The starting design was a 63-residue helical minibinder, and its target was a nitroreductase domain-containing protein from Peptostreptococcaceae.

Target sequence: MIKDLVKRSRSYRVFDENYKLDRKDLVELIDLTRFCPCGKNGQYLRFIPIYKEEVLKQIYPYLAWAAYLKDWSGPVEGERPTGIILVVSKEGSLTDPILACDMGIASQAIMLGAVEKNLGGCMIRALNRKKIAEVLNLSDDYIIHIALAIGKPAQEVIVEDIHEGDDVKYWMDDDKTHHVPKIVLHELIVE

Starting binder: REFTPEEQQYIEDSIEEIQEEAKRRGIGGIDERIEKRLAFAKTFDDYEEVLMMLRDLVLIDFS

Predicted structure:
């Protein structure tokens, strides 16, 4: 049950752009965040669902993808995510440790919910905040923390077992199969 | 194109930081990505936003 969802919740970067998402799809995912723990129960995070094709097209250029894939600059037309959830707040800063924890918890809940619906996503911190805010006519009061790209995955992602000290860099094959190294369980446990 | 000395120093320091961190992490192609993303930046604010985005790319990349 939960282990299957977590194993299937990969950072997908290639999607079926013909699989459209609507506001209800994204709002159902955002609903999960109400039940997440957050620092001091402050509930500082807010969420912007983006699903309209004309808006998505204006945002895609302002996302940066996959640091380790030097020859790949992100999904092309036909492979792009069909939903984006922006995680924002009116207070705090990009370096606020409470908001960083809250953001991680809420974002993972959304991604697990997406996998349960046979969707998938990618958490993208590398984004042009000013340009995205301009596209959305978003008030200067909001801080954009992270973008959650969501869609129907059109990419196989394989977890590769490695040991501590091994190369942790992910890579992508010519057929867009993605490989992610993960340290074996017994080496994550401090005895 | 004409930035204050402080703005120019920020740009130069940010590029150097991104390059050093990319090298430390084994991230290839960073110079090309910097050049491509900055190609359309006109104002200092444009540069600052692109450099912040690239800094996040080399430092925080969920997988």

Nothing here was measured: every structure and every outcome was a computed prediction.

So, how did the binder sit? Its third helix lay along target residues R125 to K131, offering acidic side chains to a basic stretch. Its second helix reached the target's P61 to L69 loop through R33 and R37, and its tail ran past target R13, M123 and Y170.

## R37->F

With R37->F, predicted binding was greatly diminished. The arginine had hydrogen-bonded to the backbone of target P61 and L63 and rested against A64. Phenylalanine cannot donate those bonds, which may explain why the variant found no reliable placement.

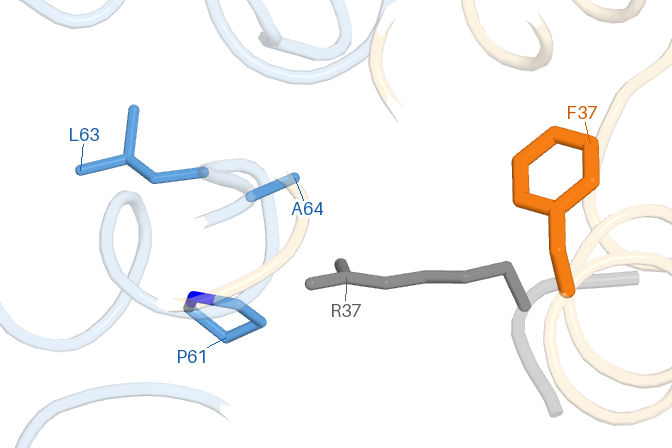
R37->F laid onto the earlier pose near target P61, L63 and A64, with the old side chain gray, the new one orange and target residues blue. Each close-up shows one of several predicted models, with close polar atoms joined by dashes; the discussion ignores those that don't recur across predictions.

## E49->N

Carrying E49->N, the binder improved in predicted binding and became the current lead. In the third helix, asparagine kept glutamate's packing and backbone hydrogen bond with target K130, but dropped the bond to R129. Binder D45 now also leaned on K130. Perhaps the shorter side chain fitted better, though the contacts did not settle it.

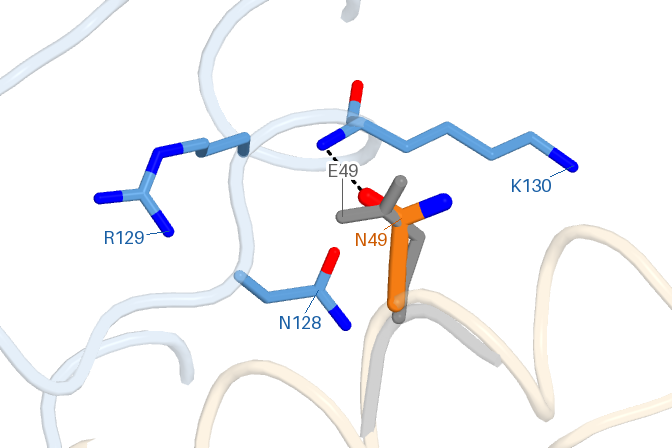
E49->N beside target N128, R129 and K130.

## D46->Q

Relative to the current lead, D46->Q made a poorer predicted binder. The aspartate had formed salt bridges with target K130 and K131, whereas neutral glutamine only grazed K131. The missing charge was the likely cost.

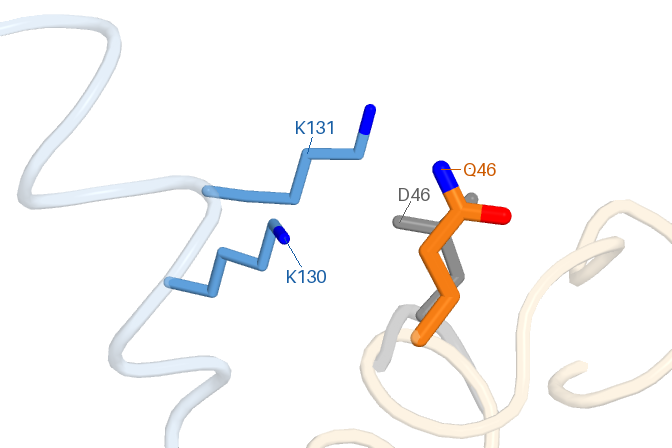
D46->Q beside target K130 and K131.

## D46->V

Predicted binding was diminished with D46->V. Valine, which offers lysines no charge to pair with, made no lasting target contact, and binder R37 came away from target A64. The lead kept its aspartate.

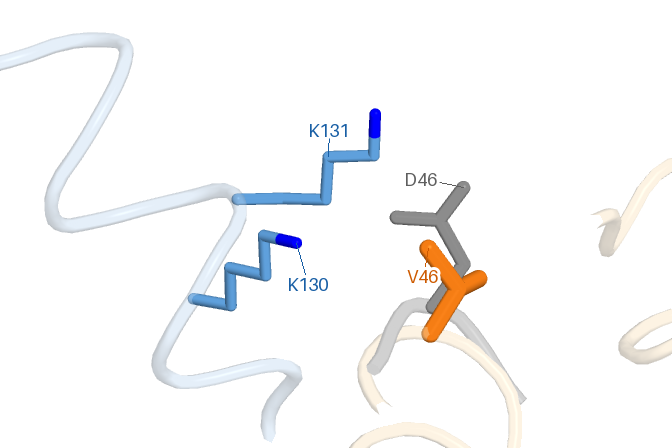
D46->V beside target K130 and K131.

## D56->E, F62->R and S63->D

Carrying D56->E, F62->R and S63->D, the binder was impaired in predicted binding, and all were discarded. E56 kept the salt bridges to target R125 and R129. At the tail, D63 paired with target R13 and added contacts with H178 and V180. But R62 lost phenylalanine's packing against target M123 and I146, and its backbone bond to R13. Putting a charge against that hydrophobic patch was a plausible cause, though not an isolated one.

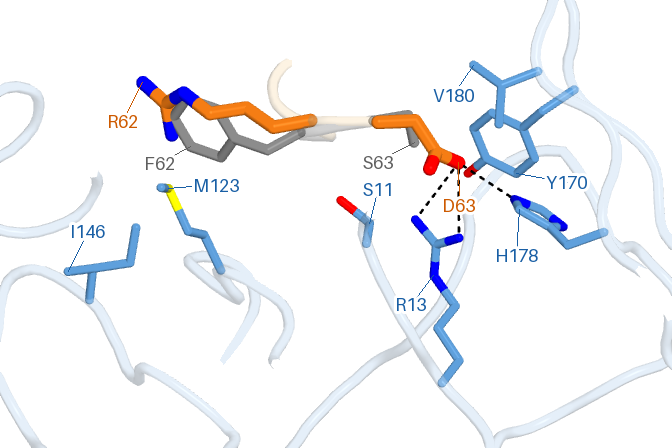
S63->D and F62->R near target R13, M123, I146, Y170, H178 and V180.

## I60->V

I60->V gave a roughly equivalent predicted binder and was not adopted. Late in the third helix, valine rested on target R125 as isoleucine had, so the extra carbon apparently mattered little.

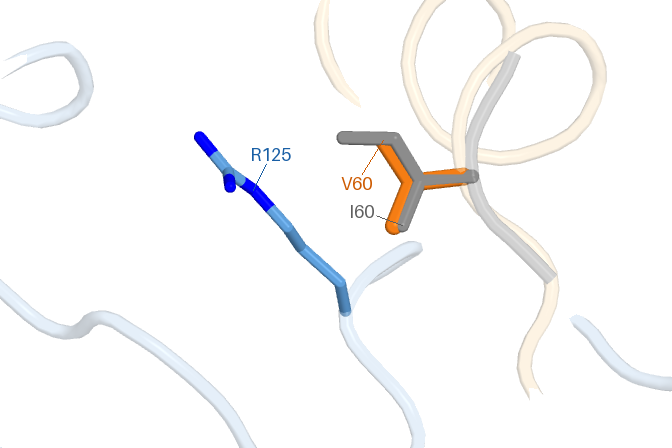
I60->V beside target R125.

## N49->R

With N49->R, predicted binding fell, so asparagine stayed. Arginine still lay against target K130 but lost the hydrogen bond to its backbone. It also brought positive charge to an already basic surface, probably an unwelcome addition.

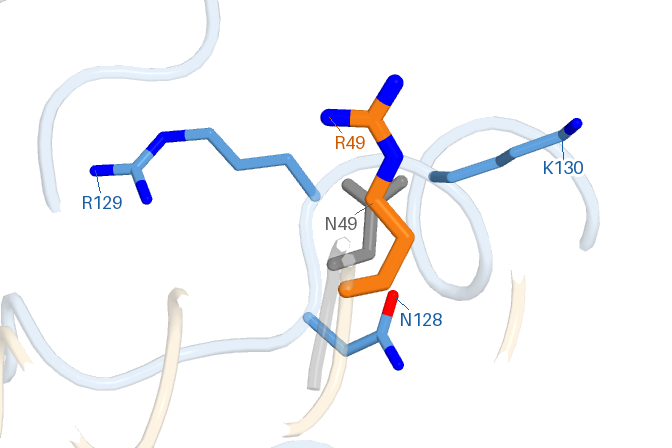
N49->R beside target N128, R129 and K130.

## D56->T

Carrying D56->T, the binder was weaker than the current lead in predicted binding. Threonine preserved the packing on target R125 and A126 but gave up the salt bridges to R125 and R129. Packing alone, it seemed, could not replace the acid.

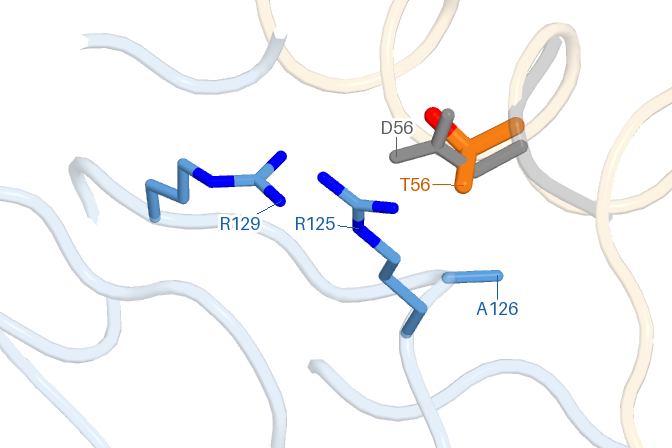
D56->T beside target R125, A126 and R129.

## D46->E

D46->E made an about equally good predicted binder, leaving the lead unchanged. Glutamate lost the salt bridge to target K130, yet kept the one to K131 and packed against that lysine. Set beside glutamine and valine, this suggested that charge mattered more than length here.

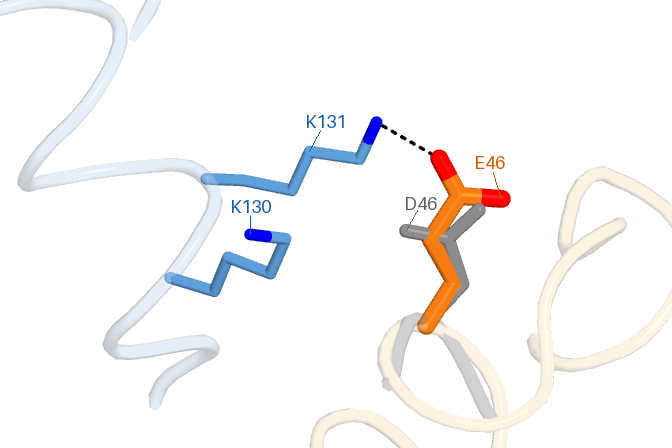
D46->E beside target K130 and K131.

## M53->F

Predicted binding dropped sharply with M53->F. From the middle of the third helix, methionine had nestled among target A64, A126, L127 and N128. With phenylalanine, no dependable complex emerged. A rigid ring presumably could not fit where a flexible chain had.

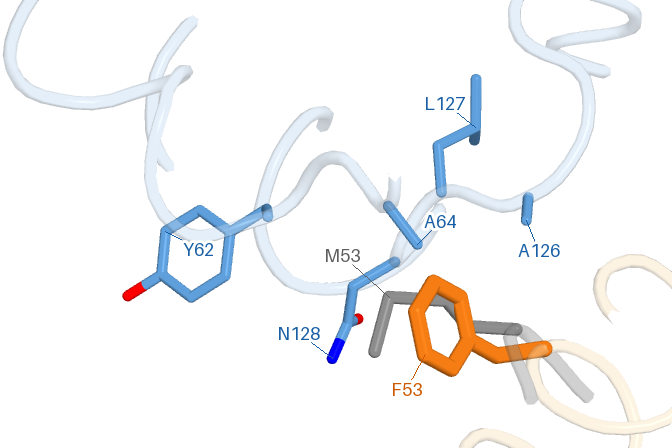
M53->F among target Y62, A64, A126, L127 and N128.

## G28->E

Carrying G28->E, the binder gained in predicted binding and took over as the current lead. The loop glycine had only brushed target K70; glutamate packed against it, although without a salt bridge. Binder R33 also shifted its hydrogen bonds, leaving the backbone of target A67 for that of W65, A66 and L69. Either change could have helped.

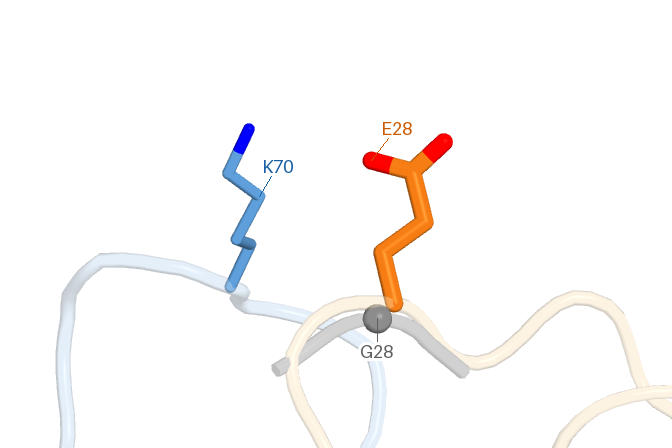
G28->E beside target K70.

## F62->I

Relative to the current lead, F62->I gave a comparable predicted binder and was not retained. Isoleucine still touched target M123, but lost I146 and the backbone bonds to S11 and R13. Binder S63 also let go of target K182. The contacts did not explain why this cost so little.

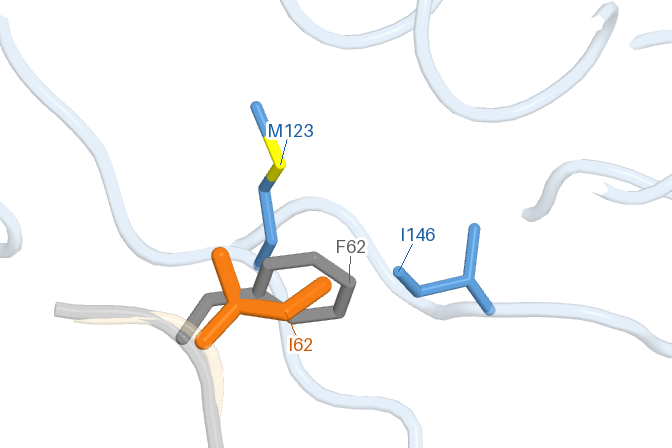
F62->I beside target M123 and I146.

## D56->S, D61->W and S63->L

With D56->S, D61->W and S63->L together, predicted binding was severely diminished, and no convincing arrangement was found. The original side chains had supplied salt bridges to target R125, R129 and R13, and hydrogen bonds to R13 and Y170. Losing these polar partners, or adding bulk to the tail, could have been responsible; no single mutation could be blamed.

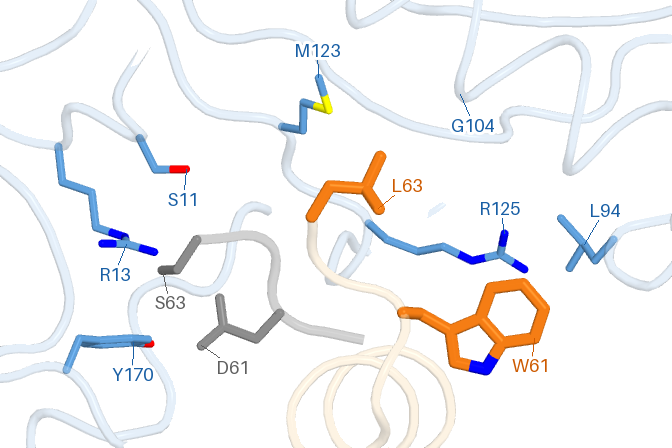
S63->L and D61->W laid onto the earlier pose near target R13, M123, R125 and Y170.

## I27->V

Carrying I27->V, the binder was essentially unchanged in predicted binding, and isoleucine stayed. From the loop after the first helix, either side chain lay against target A67 and Y68, so the smaller one apparently sufficed.

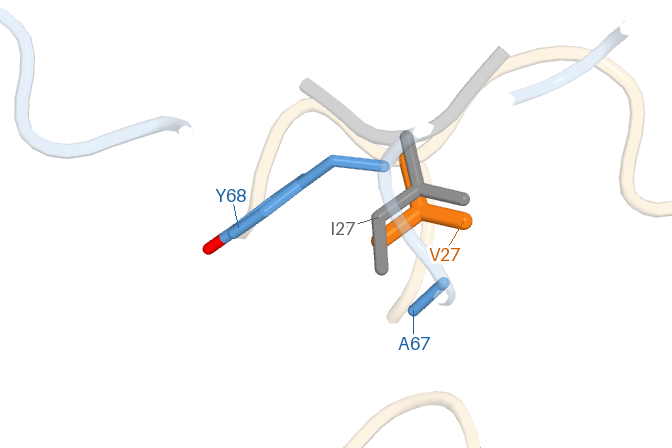
I27->V beside target A67 and Y68.

## E28->G, R33->A and R37->Y

E28->G, R33->A and R37->Y made a far poorer predicted binder than the current lead. Glycine gave up the packing on target K70. Alanine lost arginine's hydrogen bonds to the backbone of target W65, A66, L69 and W72, while tyrosine merely skimmed P61, L63 and A64. The grip on this loop largely vanished, though each mutation's share remained unknown.

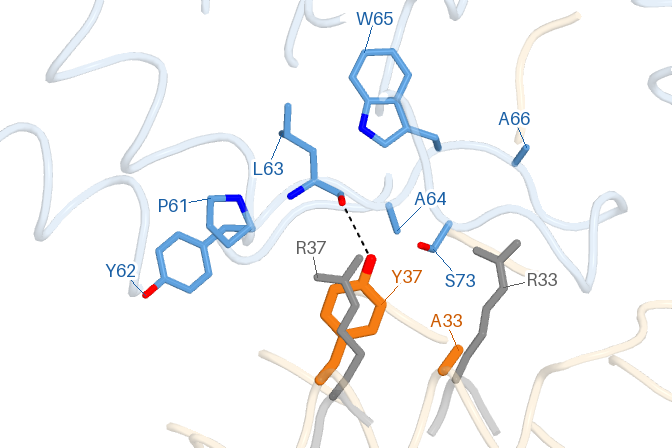
R37->Y and R33->A along the target loop from P61 to A66.

## I60->F, F62->I and S63->D

Predicted binding was enhanced with I60->F, F62->I and S63->D, and this variant became the current lead. F60 still rested on target R125. I62 retained target M123 and the backbone bond to R13, but not I146 or S11. D63 turned serine's hydrogen bond with target R13 into a salt bridge, and added a hydrogen bond to H178 and packing on V180. Binder D61, meanwhile, lost its bond to target A67.

It was tempting to credit D63, but it had made the same contacts in an earlier, poorer variant, and F62->I alone had been neutral. The gain could be assigned only to the combination.

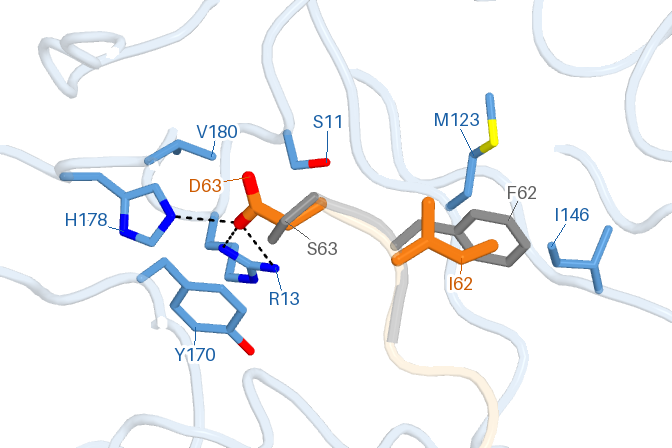
S63->D and F62->I near target R13, M123, I146, Y170, H178 and V180.

## I34->L

Carrying I34->L, the binder was about level with the current lead in predicted binding, so the mutation was left out. Neither side chain at this second-helix position made a persistent target contact.

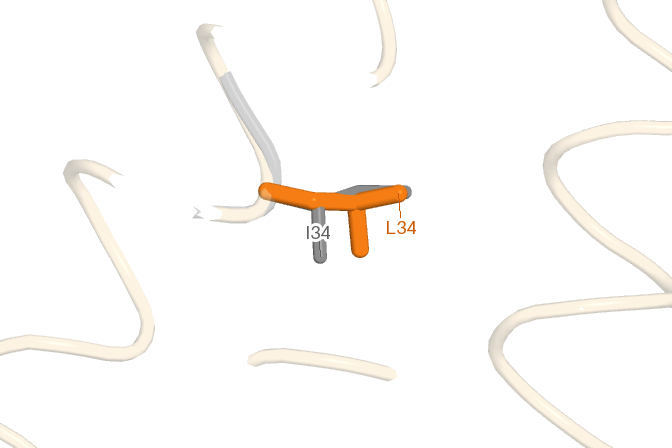
I34->L, with no target residue near enough to be drawn.

## What the predictions favored

The best design combined G28->E, E49->N, I60->F, F62->I and S63->D. Its interface was modelled with confidence, and its predicted binding was far better than at the start.

Final binder: REFTPEEQQYIEDSIEEIQEEAKRRGIEGIDERIEKRLAFAKTFDDYENVLMMLRDLVLFDID

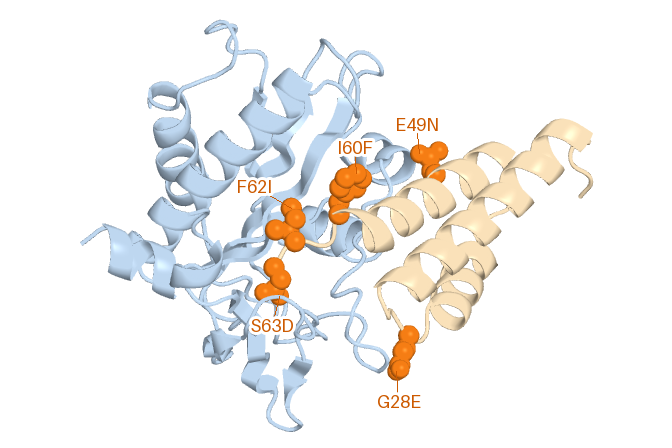
The final complex, with the target pale blue, the binder pale orange and side chains that differ from the start as orange spheres.

So what did this target want? Along its basic stretch, the predictions favored acids at binder positions 46 and 56, asparagine at 49 and flexible methionine at 53. Against its loop from P61 to W72, they favored keeping binder R33 and R37 as hydrogen-bond donors to the backbone, with glutamate at 28 and isoleucine or valine at 27. Toward the binder's end, the preferred combination was hydrophobic F60 and I62 with acidic D61 and D63, the last facing target R13.

The predictions argued against uncharged replacements at binder positions 46 and 56, aromatic rings at 37 and 53, and arginine at 49. Less certainly, since these came only in combinations, they also disfavored arginine at 62 and bulky hydrophobic side chains at 61 and 63.